Q: The target is an invasion associated locus B family protein from Thiothrix, possibly a single domain of it: MGFPYLKLVQAGLFSLLVLSLNTQAAGNIQGKRFQDWGGNCQATQQGQHCYLEQVLHDGEQKVMISVIGYLPGQKVPSMAFELPPNIHLPAGFTLSMNERPVTRFKGKCSVQRCTASFQLTTPLVQQFQKGQAATLSYLSTPNQRPVSLPLSLMGITAGLRALK

The starting binder is a nanobody: QVQLQESGGGLVQSGGSLRLSCAASRNDFDISAMGWYRQAPGNQRELVASIDIEGDTDYVDSVKGRFTISRDIAENTVYLQMNSLNPEDTAVYYCKGIEFEIRTFEFYWGKGTQVTVSS

Folding the sequences together gives this model.
């Protein structure tokens, strides 16, 4: 009786451990670092949504939050920015690498913030993975020089791999 | 609030063609992904076709070779060319859009357009 009961107890413990391992095998990147990018996840009605995040500060003030991740059912990633509210939207947004535009896109503003997003093509993903930095540009005032904000691409290859 | 509007539905004879279009009410920001779904009476809404920014498409098996999805990204508009229609294609066709927000996403649905294929 001891050997069969011991097997049942061990099987029960192994079953609990297997259930725990199965839960942890969901590929959660929450709190992981990929050089200048951090992994974050949140639950949605469509399941867990994970993304990479980078925050740019000027002193104590956040000036840009940058996010890259995959939308449900999409093979290529999307990138989004959260910015202060005073932006001249008709001029749009430009992302540049090596002083050359790589994409232009649109955004929207509320009284609290502006956001802008675009979907990356496969060639642009590959360009990001080979690069170290990009620059986001937009106008606050129509007749002024553009605001230019740095974006680090350091760690984006490992981060994007971990999202998949 | 973004609204999607479908057009191009109607009554057509078996073997005929229709072209559906779906436009967003606003094009001052980017909708990341768009696609077509359909719902016949008594059935669940099903994916028909989707397209990404690179033009990569996905189709349900029953429409492959007959339907073609295309997209005008600058105008937030998607099209569905439907050829060789048969009565089993009769359904309300819905456009769907997905917008990437910071740390989340939003879904947008059109109100639907009826497609009726008679024998």
């Amino acid at each position: 009786m001891g050997f069969p009961y011991l097997k049942l107890v061990q099987a029960g413990l192994f079953s609990l451990l297997v259930l725990s391992l199965n839960t942890q095998a969901a590929g959660n990147i929450q709190g992981k670092r990929f050089q200048d990018w951090g992994g974050n996840c949140q639950a949605t009605q469509q399941g867990q949504h994970c993304y990479l995040e980078q925050v740019l500060h000027d002193g104590e003030q956040k000036v840009m939050i940058s996010v890259i991740g995959y939308l449900p059912g999409q093979k290529v990633p999307s990138m989004a920015f959260e910015l202060p509210p005073n932006i001249h939207l008709p001029a749009g947004f430009t992302l540049s690498m090596n002083e050359r535009p790589v994409t232009r896109f649109k955004g929207k503003c509320s009284v609290q913030r502006c956001t802008a997003s675009f979907q990356l093509t496969t060639p642009l993903v590959q360009q990001f993975q080979k690069g170290q930095a990009a620059t986001l540009s937009y106008l606050s005032t129509p007749n002024q020089r553009p605001v230019s904000l740095p974006l680090s691409l350091m760690g984006i290859t490992a981060g994007l791999r971990a999202l998949k | 609030q973004v609204q999607l509007q479908e057009s191009g539905g109607g009554l057509v004879q078996s073997g005929g063609s229709l072209r559906l279009s779906c436009a967003a009410s606003r094009n001052d920001f980017d909708i990341s992904a768009m696609g077509w779904y359909r719902q016949a009476p008594g059935n669940q809404r099903e994916l028909v076709a989707s397209i990404d920014i690179e033009g990569d498409t996905d189709y349900v098996d029953s429409v492959k070779g007959r339907f073609t999805i295309s997209r005008d990204i600058a105008e937030n508009t998607v099209y569905l060319q439907m050829n060789s229609l048969n009565p089993e294609d009769t359904a309300v066709y819905y456009c769907k859009g997905i917008e990437f927000e910071i740390r989340t996403f939003e879904f947008y649905w059109g109100k639907g357009t009826q497609v009726t294929v008679s024998s």

Where do they meet?

A: Mostly on the target's strands and neighboring loops. With each chain numbered sequentially, the binder's CDR3 covers a largely hydrophobic patch around target Val67, Leu71 and Ala80, flanked by charged Glu53 and Lys108. CDR2 meets target Gln119 to Thr122, and CDR1 reaches target Lys106. All structures and outcomes here are computed predictions, untested by experiment.

Q: Binder Phe100, in CDR3, rests against target Val67, Leu71 and Ser78 to Ala80, and its backbone hydrogen-bonds to Ser117. Tell me plainly whether Phe100→Leu helps or harms binding.

A: Neither, really, as predicted, so the starting design remains the baseline. Leucine loses target Val67 and Ser117 but keeps the rest, suggesting that a ring is optional here.

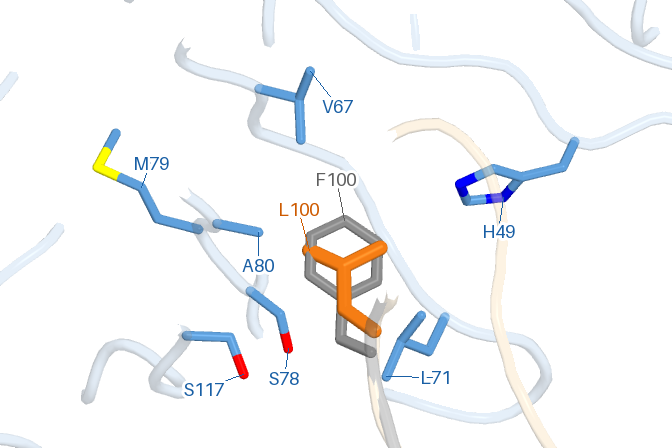
Phe100→Leu near target Val67, Leu71 and Ala80, with the old side chain gray, the new one orange and target residues blue. Dashes in these pictures mark polar contacts in a single prediction; only those that persist from model to model count as bonds in the text.

Q: Binder Phe29, in CDR1, grazes target Lys106 and Gly107. Glu54, in CDR2, touches target Thr121 and hydrogen-bonds to Thr122. Should I expect Phe29→Ile/Glu54→Ile to boost binding?

A: No, expect a steep decline, with no reliable placement of the binder. Isoleucine cannot make glutamate's side-chain hydrogen bonds, a plausible cost, though either replacement could be responsible.

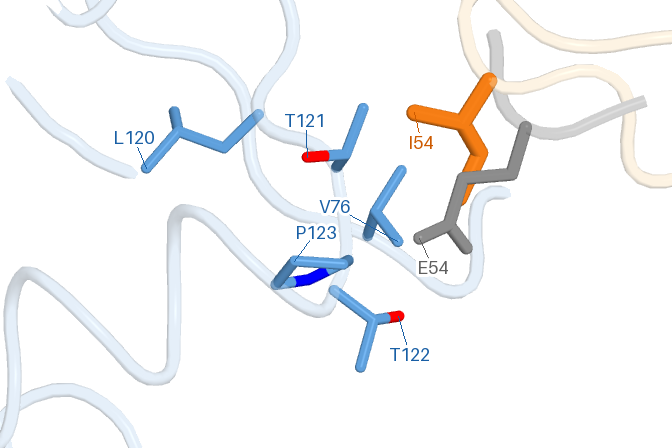
Glu54→Ile, laid onto the earlier pose, near target Thr121 and Thr122.

Q: Binder Phe105, in CDR3, lies against target Thr44, Gln46, His49, Leu71 and Pro72. How would Phe105→Asn change the interaction?

A: It would weaken it, by prediction, and the binding position becomes uncertain. A small polar amide probably cannot fill the space the ring occupies.

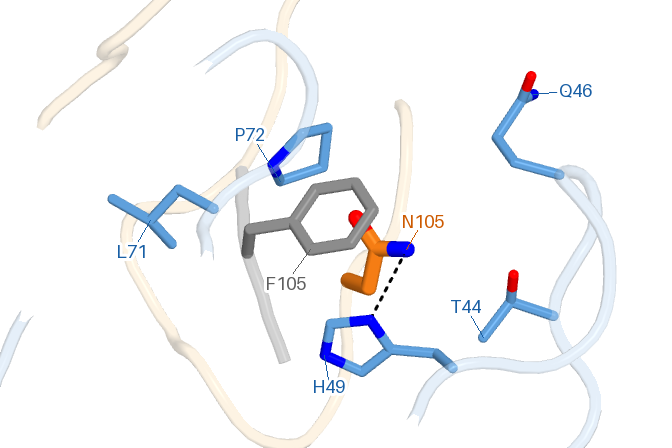
Phe105→Asn near target His49, Leu71 and Pro72.

Q: Back at binder Phe100, on the hydrophobic patch, does Phe100→Met help or harm?

A: It helps in the prediction and becomes the baseline. Methionine touches target Leu71 and Ser78 to Ala80, just as leucine does, so contacts don't explain the gain. Its flexible chain may simply fit more comfortably.

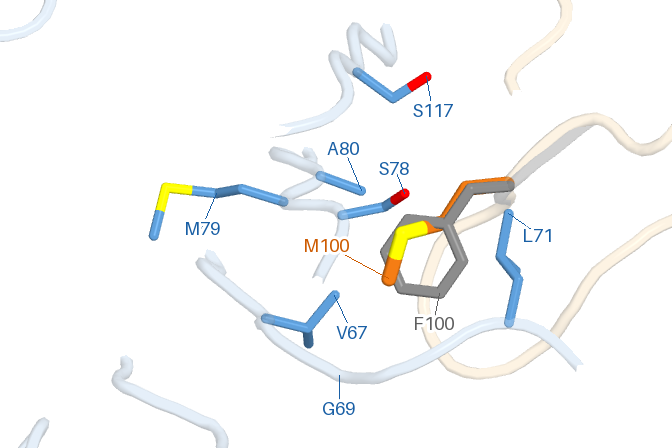
Phe100→Met near target Leu71, Ser78, Met79 and Ala80.

Q: Binder Phe29 has no consistent target contact in this baseline. Should I expect a boost from Phe29→Trp?

A: No, expect no change, and the baseline stands. Tryptophan only brushes target Lys106, while binder Met100 trades target Ala80 for Ile68. The extra bulk seems to find little use.

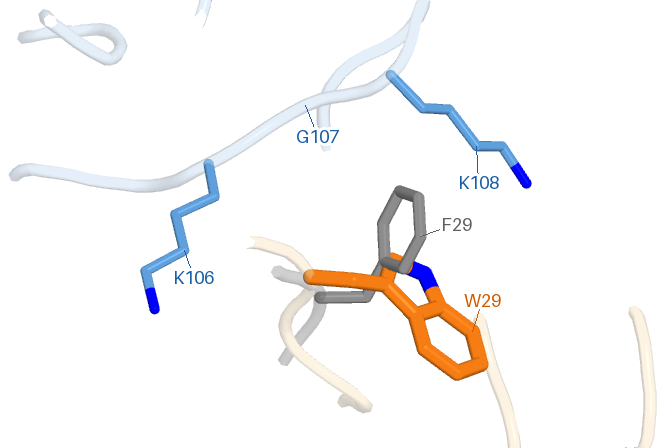
Phe29→Trp near target Lys106, Gly107 and Lys108.

Q: Binder Ile53, in CDR2, touches target Gln119. Arg103, in CDR3, meets target Tyr51 and Ile65 and forms a salt bridge with Glu53. What would Ile53→Thr/Arg103→Met do to the interaction?

A: It would greatly weaken it, as modelled, leaving no dependable pose. Methionine cannot form the salt bridge and threonine offers less hydrophobic surface, but their effects can't be separated.

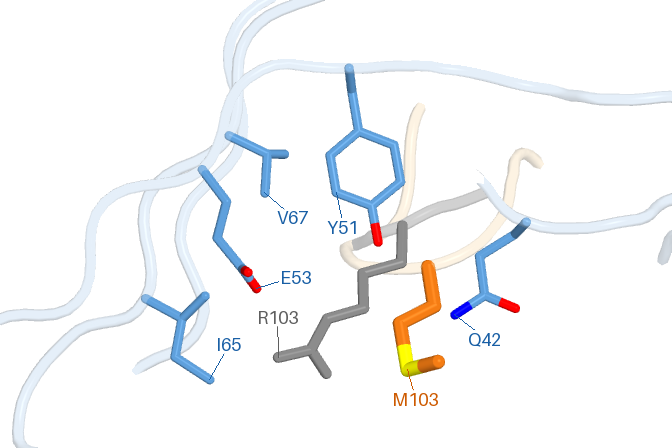
Arg103→Met near target Tyr51, Glu53 and Ile65.

Q: In CDR3, binder Thr104 skims target Thr44 and His49, and Phe107 rests on target Gln46 and Pro72. Does Thr104→Ile/Phe107→Asp help or harm?

A: It harms predicted binding. Isoleucine just reaches target Gln42 and His49, while aspartate hydrogen-bonds to Gln46 but loses Pro72. That bond may not repay the ring's packing, though Ile104 could also contribute.

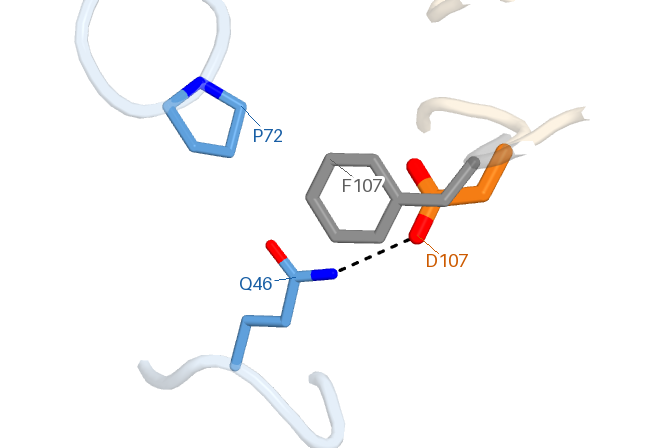
Phe107→Asp near target Gln46 and Pro72.

Q: Binder Ser32, in CDR1, touches target Gln119. Should I expect Ser32→Asn to boost binding?

A: Yes, a boost is likely, and this becomes the baseline. Asparagine contacts target Leu71 and hydrogen-bonds to Ser117, probably thanks to its longer polar reach. Binder Tyr108 also gains a hydrogen bond to target Lys108.

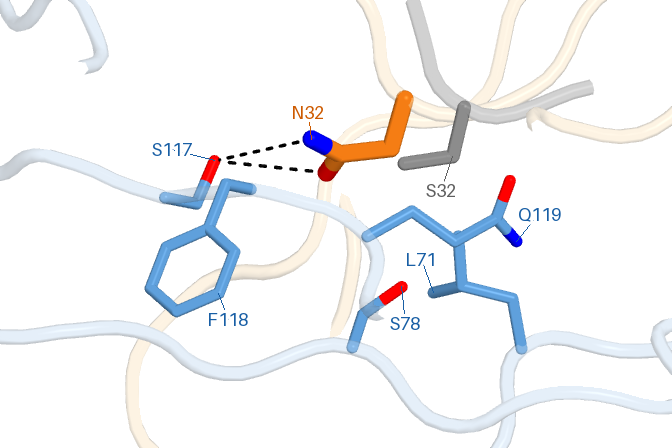
Ser32→Asn near target Leu71, Ser117 and Gln119.

Q: Binder Ile53 now touches target Gln119 and Thr121, with a backbone hydrogen bond to Gln119, while Thr104 grazes target His49. How would Ile53→Pro/Thr104→Asn change things?

A: It would weaken predicted binding sharply. Asparagine remains peripheral, and proline still touches target Gln119 but loses Thr121 and the hydrogen bond. Proline's rigid backbone, lacking an amide hydrogen, is a likely cause, although it isn't tried alone.

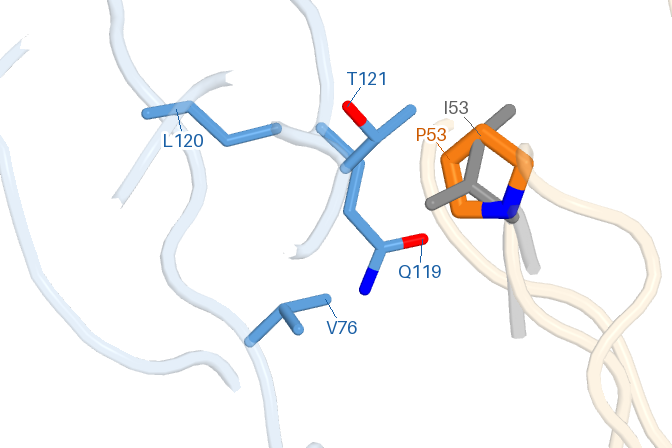
Ile53→Pro near target Gln119 and Thr121.

Q: Binder Ile53 and Glu54 together hold target Gln119, Thr121 and Thr122. Tell me whether Ile53→Val/Glu54→Asp helps or harms.

A: It is predicted to help, and both replacements enter the baseline. The shorter residues keep the same contacts and hydrogen bonds, so those don't explain the gain. A snugger fit is possible, but neither can be credited individually.

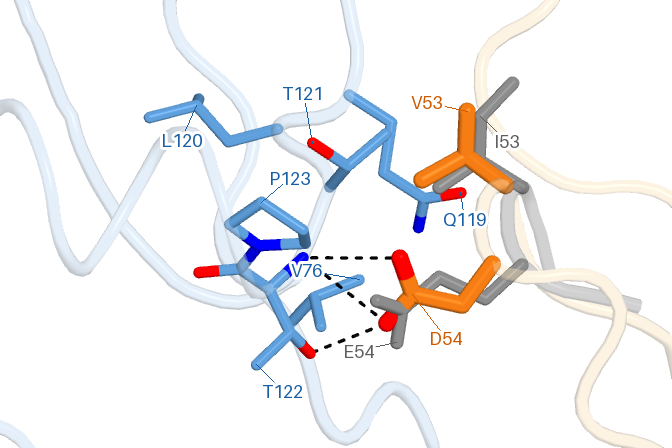
Ile53→Val/Glu54→Asp near target Gln119, Thr121 and Thr122.

Q: Binder Arg103 touches target Gln42 and Tyr51 and pairs with Glu53, but sits near the like-charged Lys62. Should I expect a boost from Arg103→Tyr?

A: No, expect little change, so arginine stays. Tyrosine keeps target Gln42 and Tyr51 and hydrogen-bonds to Glu53. That bond and relief from repulsion may offset the lost salt bridge.

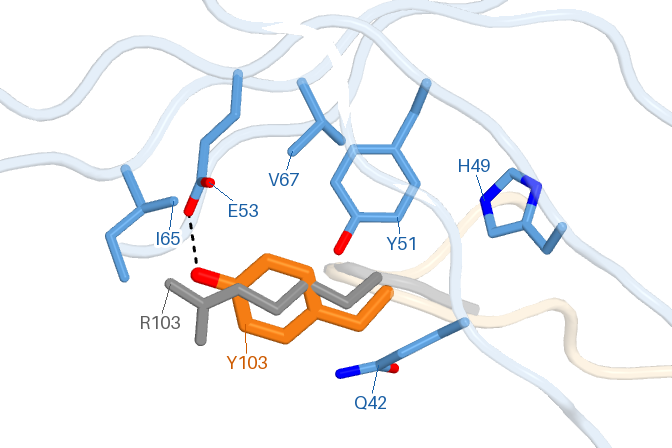
Arg103→Tyr near target Gln42, Tyr51 and Glu53.

Q: Binder Asp30, in CDR1, touches target Lys106 and hydrogen-bonds to its backbone. How would Asp30→Glu change the interaction?

A: It would strengthen it, by prediction, making this the baseline. Glutamate switches to target Phe118 and a hydrogen bond with the Gln119 backbone, presumably because it reaches farther. Binder Ile98 also picks up target Pro72.

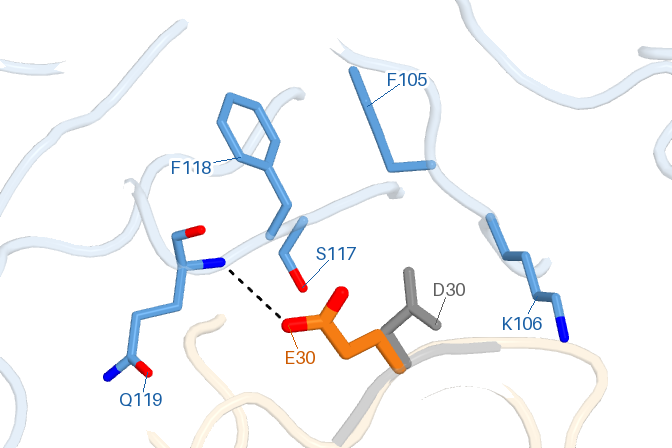
Asp30→Glu near target Lys106, Phe118 and Gln119.

Q: Binder Asp58, in CDR2, has no regular target contact, while Glu101, in CDR3, forms a salt bridge with target Lys108. Does Asp58→Asn/Glu101→Gln help or harm?

A: Neither, as predicted, and the baseline holds. Asparagine stays clear, and glutamine only skims target Val67, Ala80 and Lys108. This bridge seems dispensable, perhaps because binder Glu99 pairs with the same lysine.

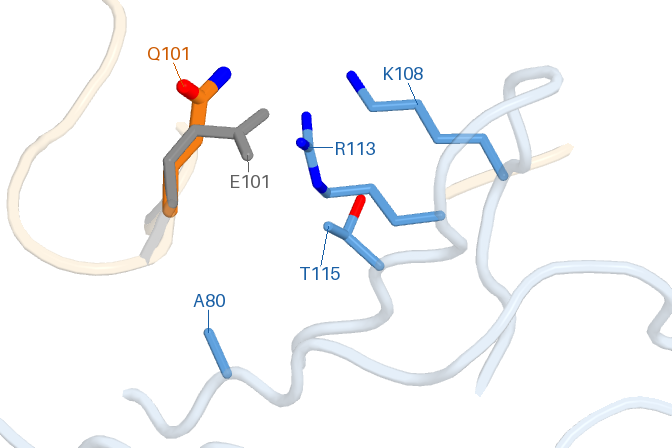
Glu101→Gln near target Ala80 and Lys108.

Q: Binder Phe29 now lies against target Gly107 and Lys108. Should I expect Phe29→Ser to boost binding?

A: No, expect a large decline. Serine makes no lasting contact, and binder Glu30 slips from target Gln119 back to Lys106. Since tryptophan is tolerated in an earlier design, a large ring may both touch the target and brace CDR1.

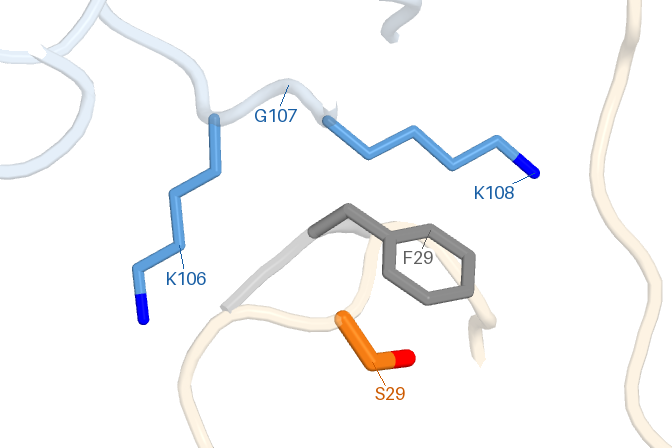
Phe29→Ser near target Lys106, Gly107 and Lys108.

Q: Binder Asp28, in CDR1, only brushes target Lys106 and Gly107. What would Asp28→Leu do?

A: It would weaken the modelled interaction greatly. Leucine finds no stable contact, binder Asn27 loses its backbone bond to target Lys106, and binder Phe29 leaves target Gly107 and Lys108. New hydrogen bonds from CDR3 to target Ser117 don't compensate. Aspartate may help shape CDR1.

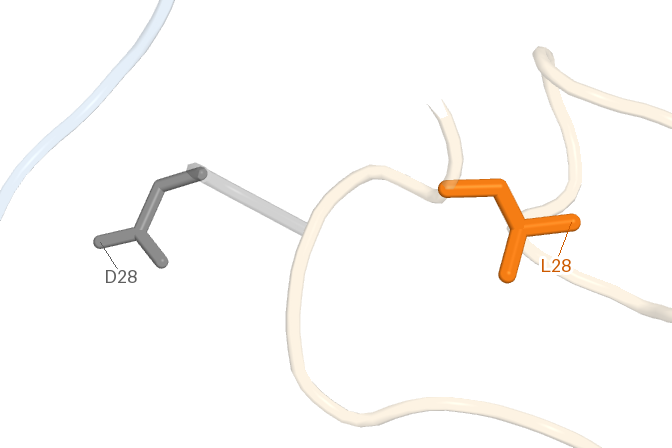
Asp28→Leu, with the old binder laid onto the new pose and no target residue close enough to draw.

Q: Binder Glu99, in CDR3, has a salt bridge to target Lys108. Does Glu99→Asp help or harm?

A: It harms predicted binding severely, and no convincing pose emerges. The charge is unchanged, so the shorter side chain may miss the lysine or disturb the loop.

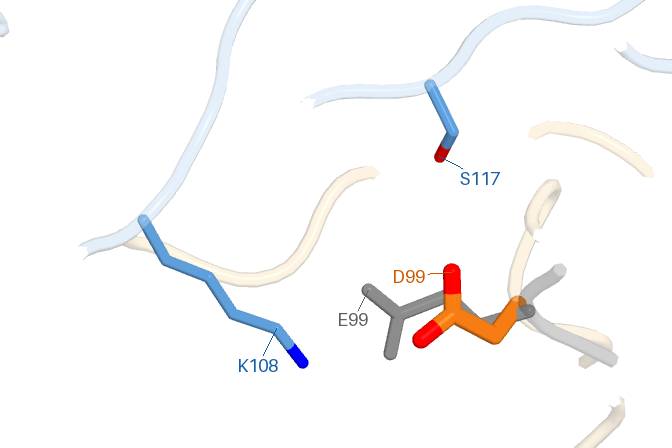
Glu99→Asp, laid onto the earlier pose, near target Lys108 and Ser117.

Q: Binder Phe105 currently meets target Gln46, His49, Leu71 and Pro72. Should I expect a boost from Phe105→Ser?

A: No, expect a steep fall, with the binder's placement in doubt. As with asparagine, a small polar residue probably leaves this surface uncovered.

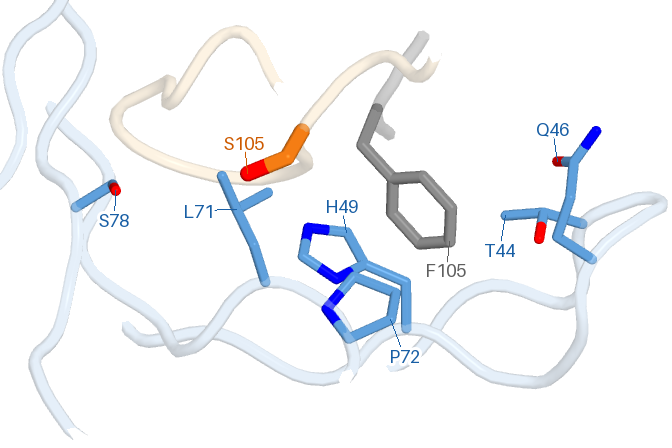
Phe105→Ser, laid onto the earlier pose, near target His49, Leu71 and Pro72.

Q: Binder Ile102, in CDR3, sits against target Val67 and Ala80 to Glu82. How would Ile102→Phe change the interaction?

A: It would weaken it, as predicted. The ring gains target Ile65 but loses Ala80. New polar contacts appear elsewhere, yet binder Phe29 and Glu30 lose their holds on target Gly107, Lys108 and Gln119. The added bulk may shift the whole binder.

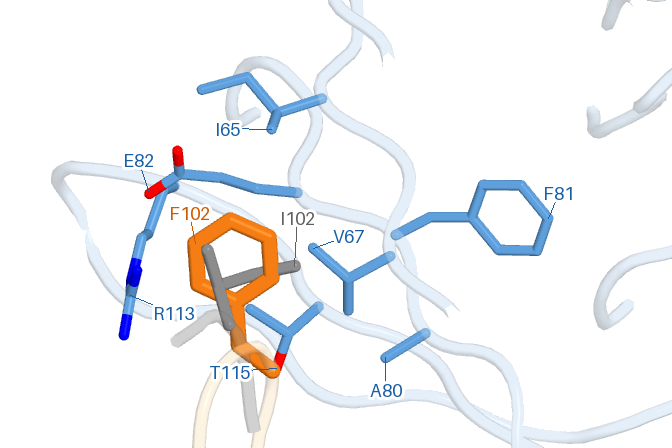
Ile102→Phe near target Ile65, Val67 and Ala80.

Q: Which design is best overall?

A: The one carrying Asp30→Glu/Ser32→Asn/Ile53→Val/Glu54→Asp/Phe100→Met, predicted to bind far better than the start, with a confidently modelled interface: QVQLQESGGGLVQSGGSLRLSCAASRNDFEINAMGWYRQAPGNQRELVASIDVDGDTDYVDSVKGRFTISRDIAENTVYLQMNSLNPEDTAVYYCKGIEMEIRTFEFYWGKGTQVTVSS

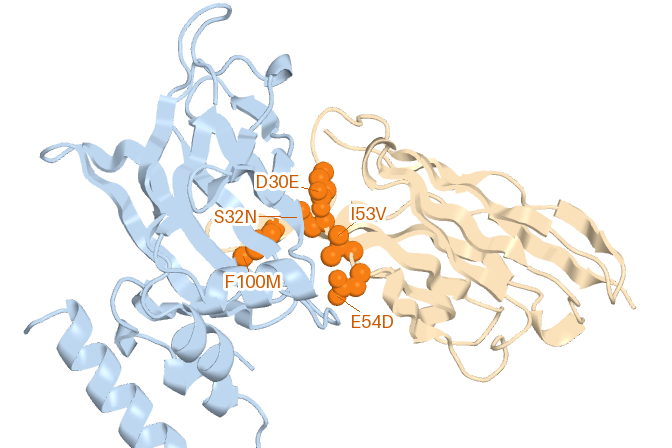
The whole final complex, with the target pale blue, the binder pale orange and side chains that differ from the start as orange spheres.

Q: What does this target want from a binder?

A: The predictions favor a well-fitted hydrophobic CDR3: flexible Met100 and branched Ile102 on the patch around target Val67, and aromatic Phe105, probably with Phe107, by target Pro72. Binder position 99 wants glutamate's reach toward target Lys108, while 101 appears less demanding. Position 103 accepts arginine or tyrosine, both able to bond with target Glu53.

In CDR1, they favor Asp28, a large ring at 29, and Glu30 and Asn32 hydrogen-bonding to target Gln119 and Ser117. In CDR2, they favor compact Val53 and Asp54 together against target Gln119 to Thr122.

They argue against small polar residues at binder 29 or 105, leucine at 28, a shorter acid at 99, a ring at 102 and, less certainly, proline at 53 or a hydrophobic residue at 54.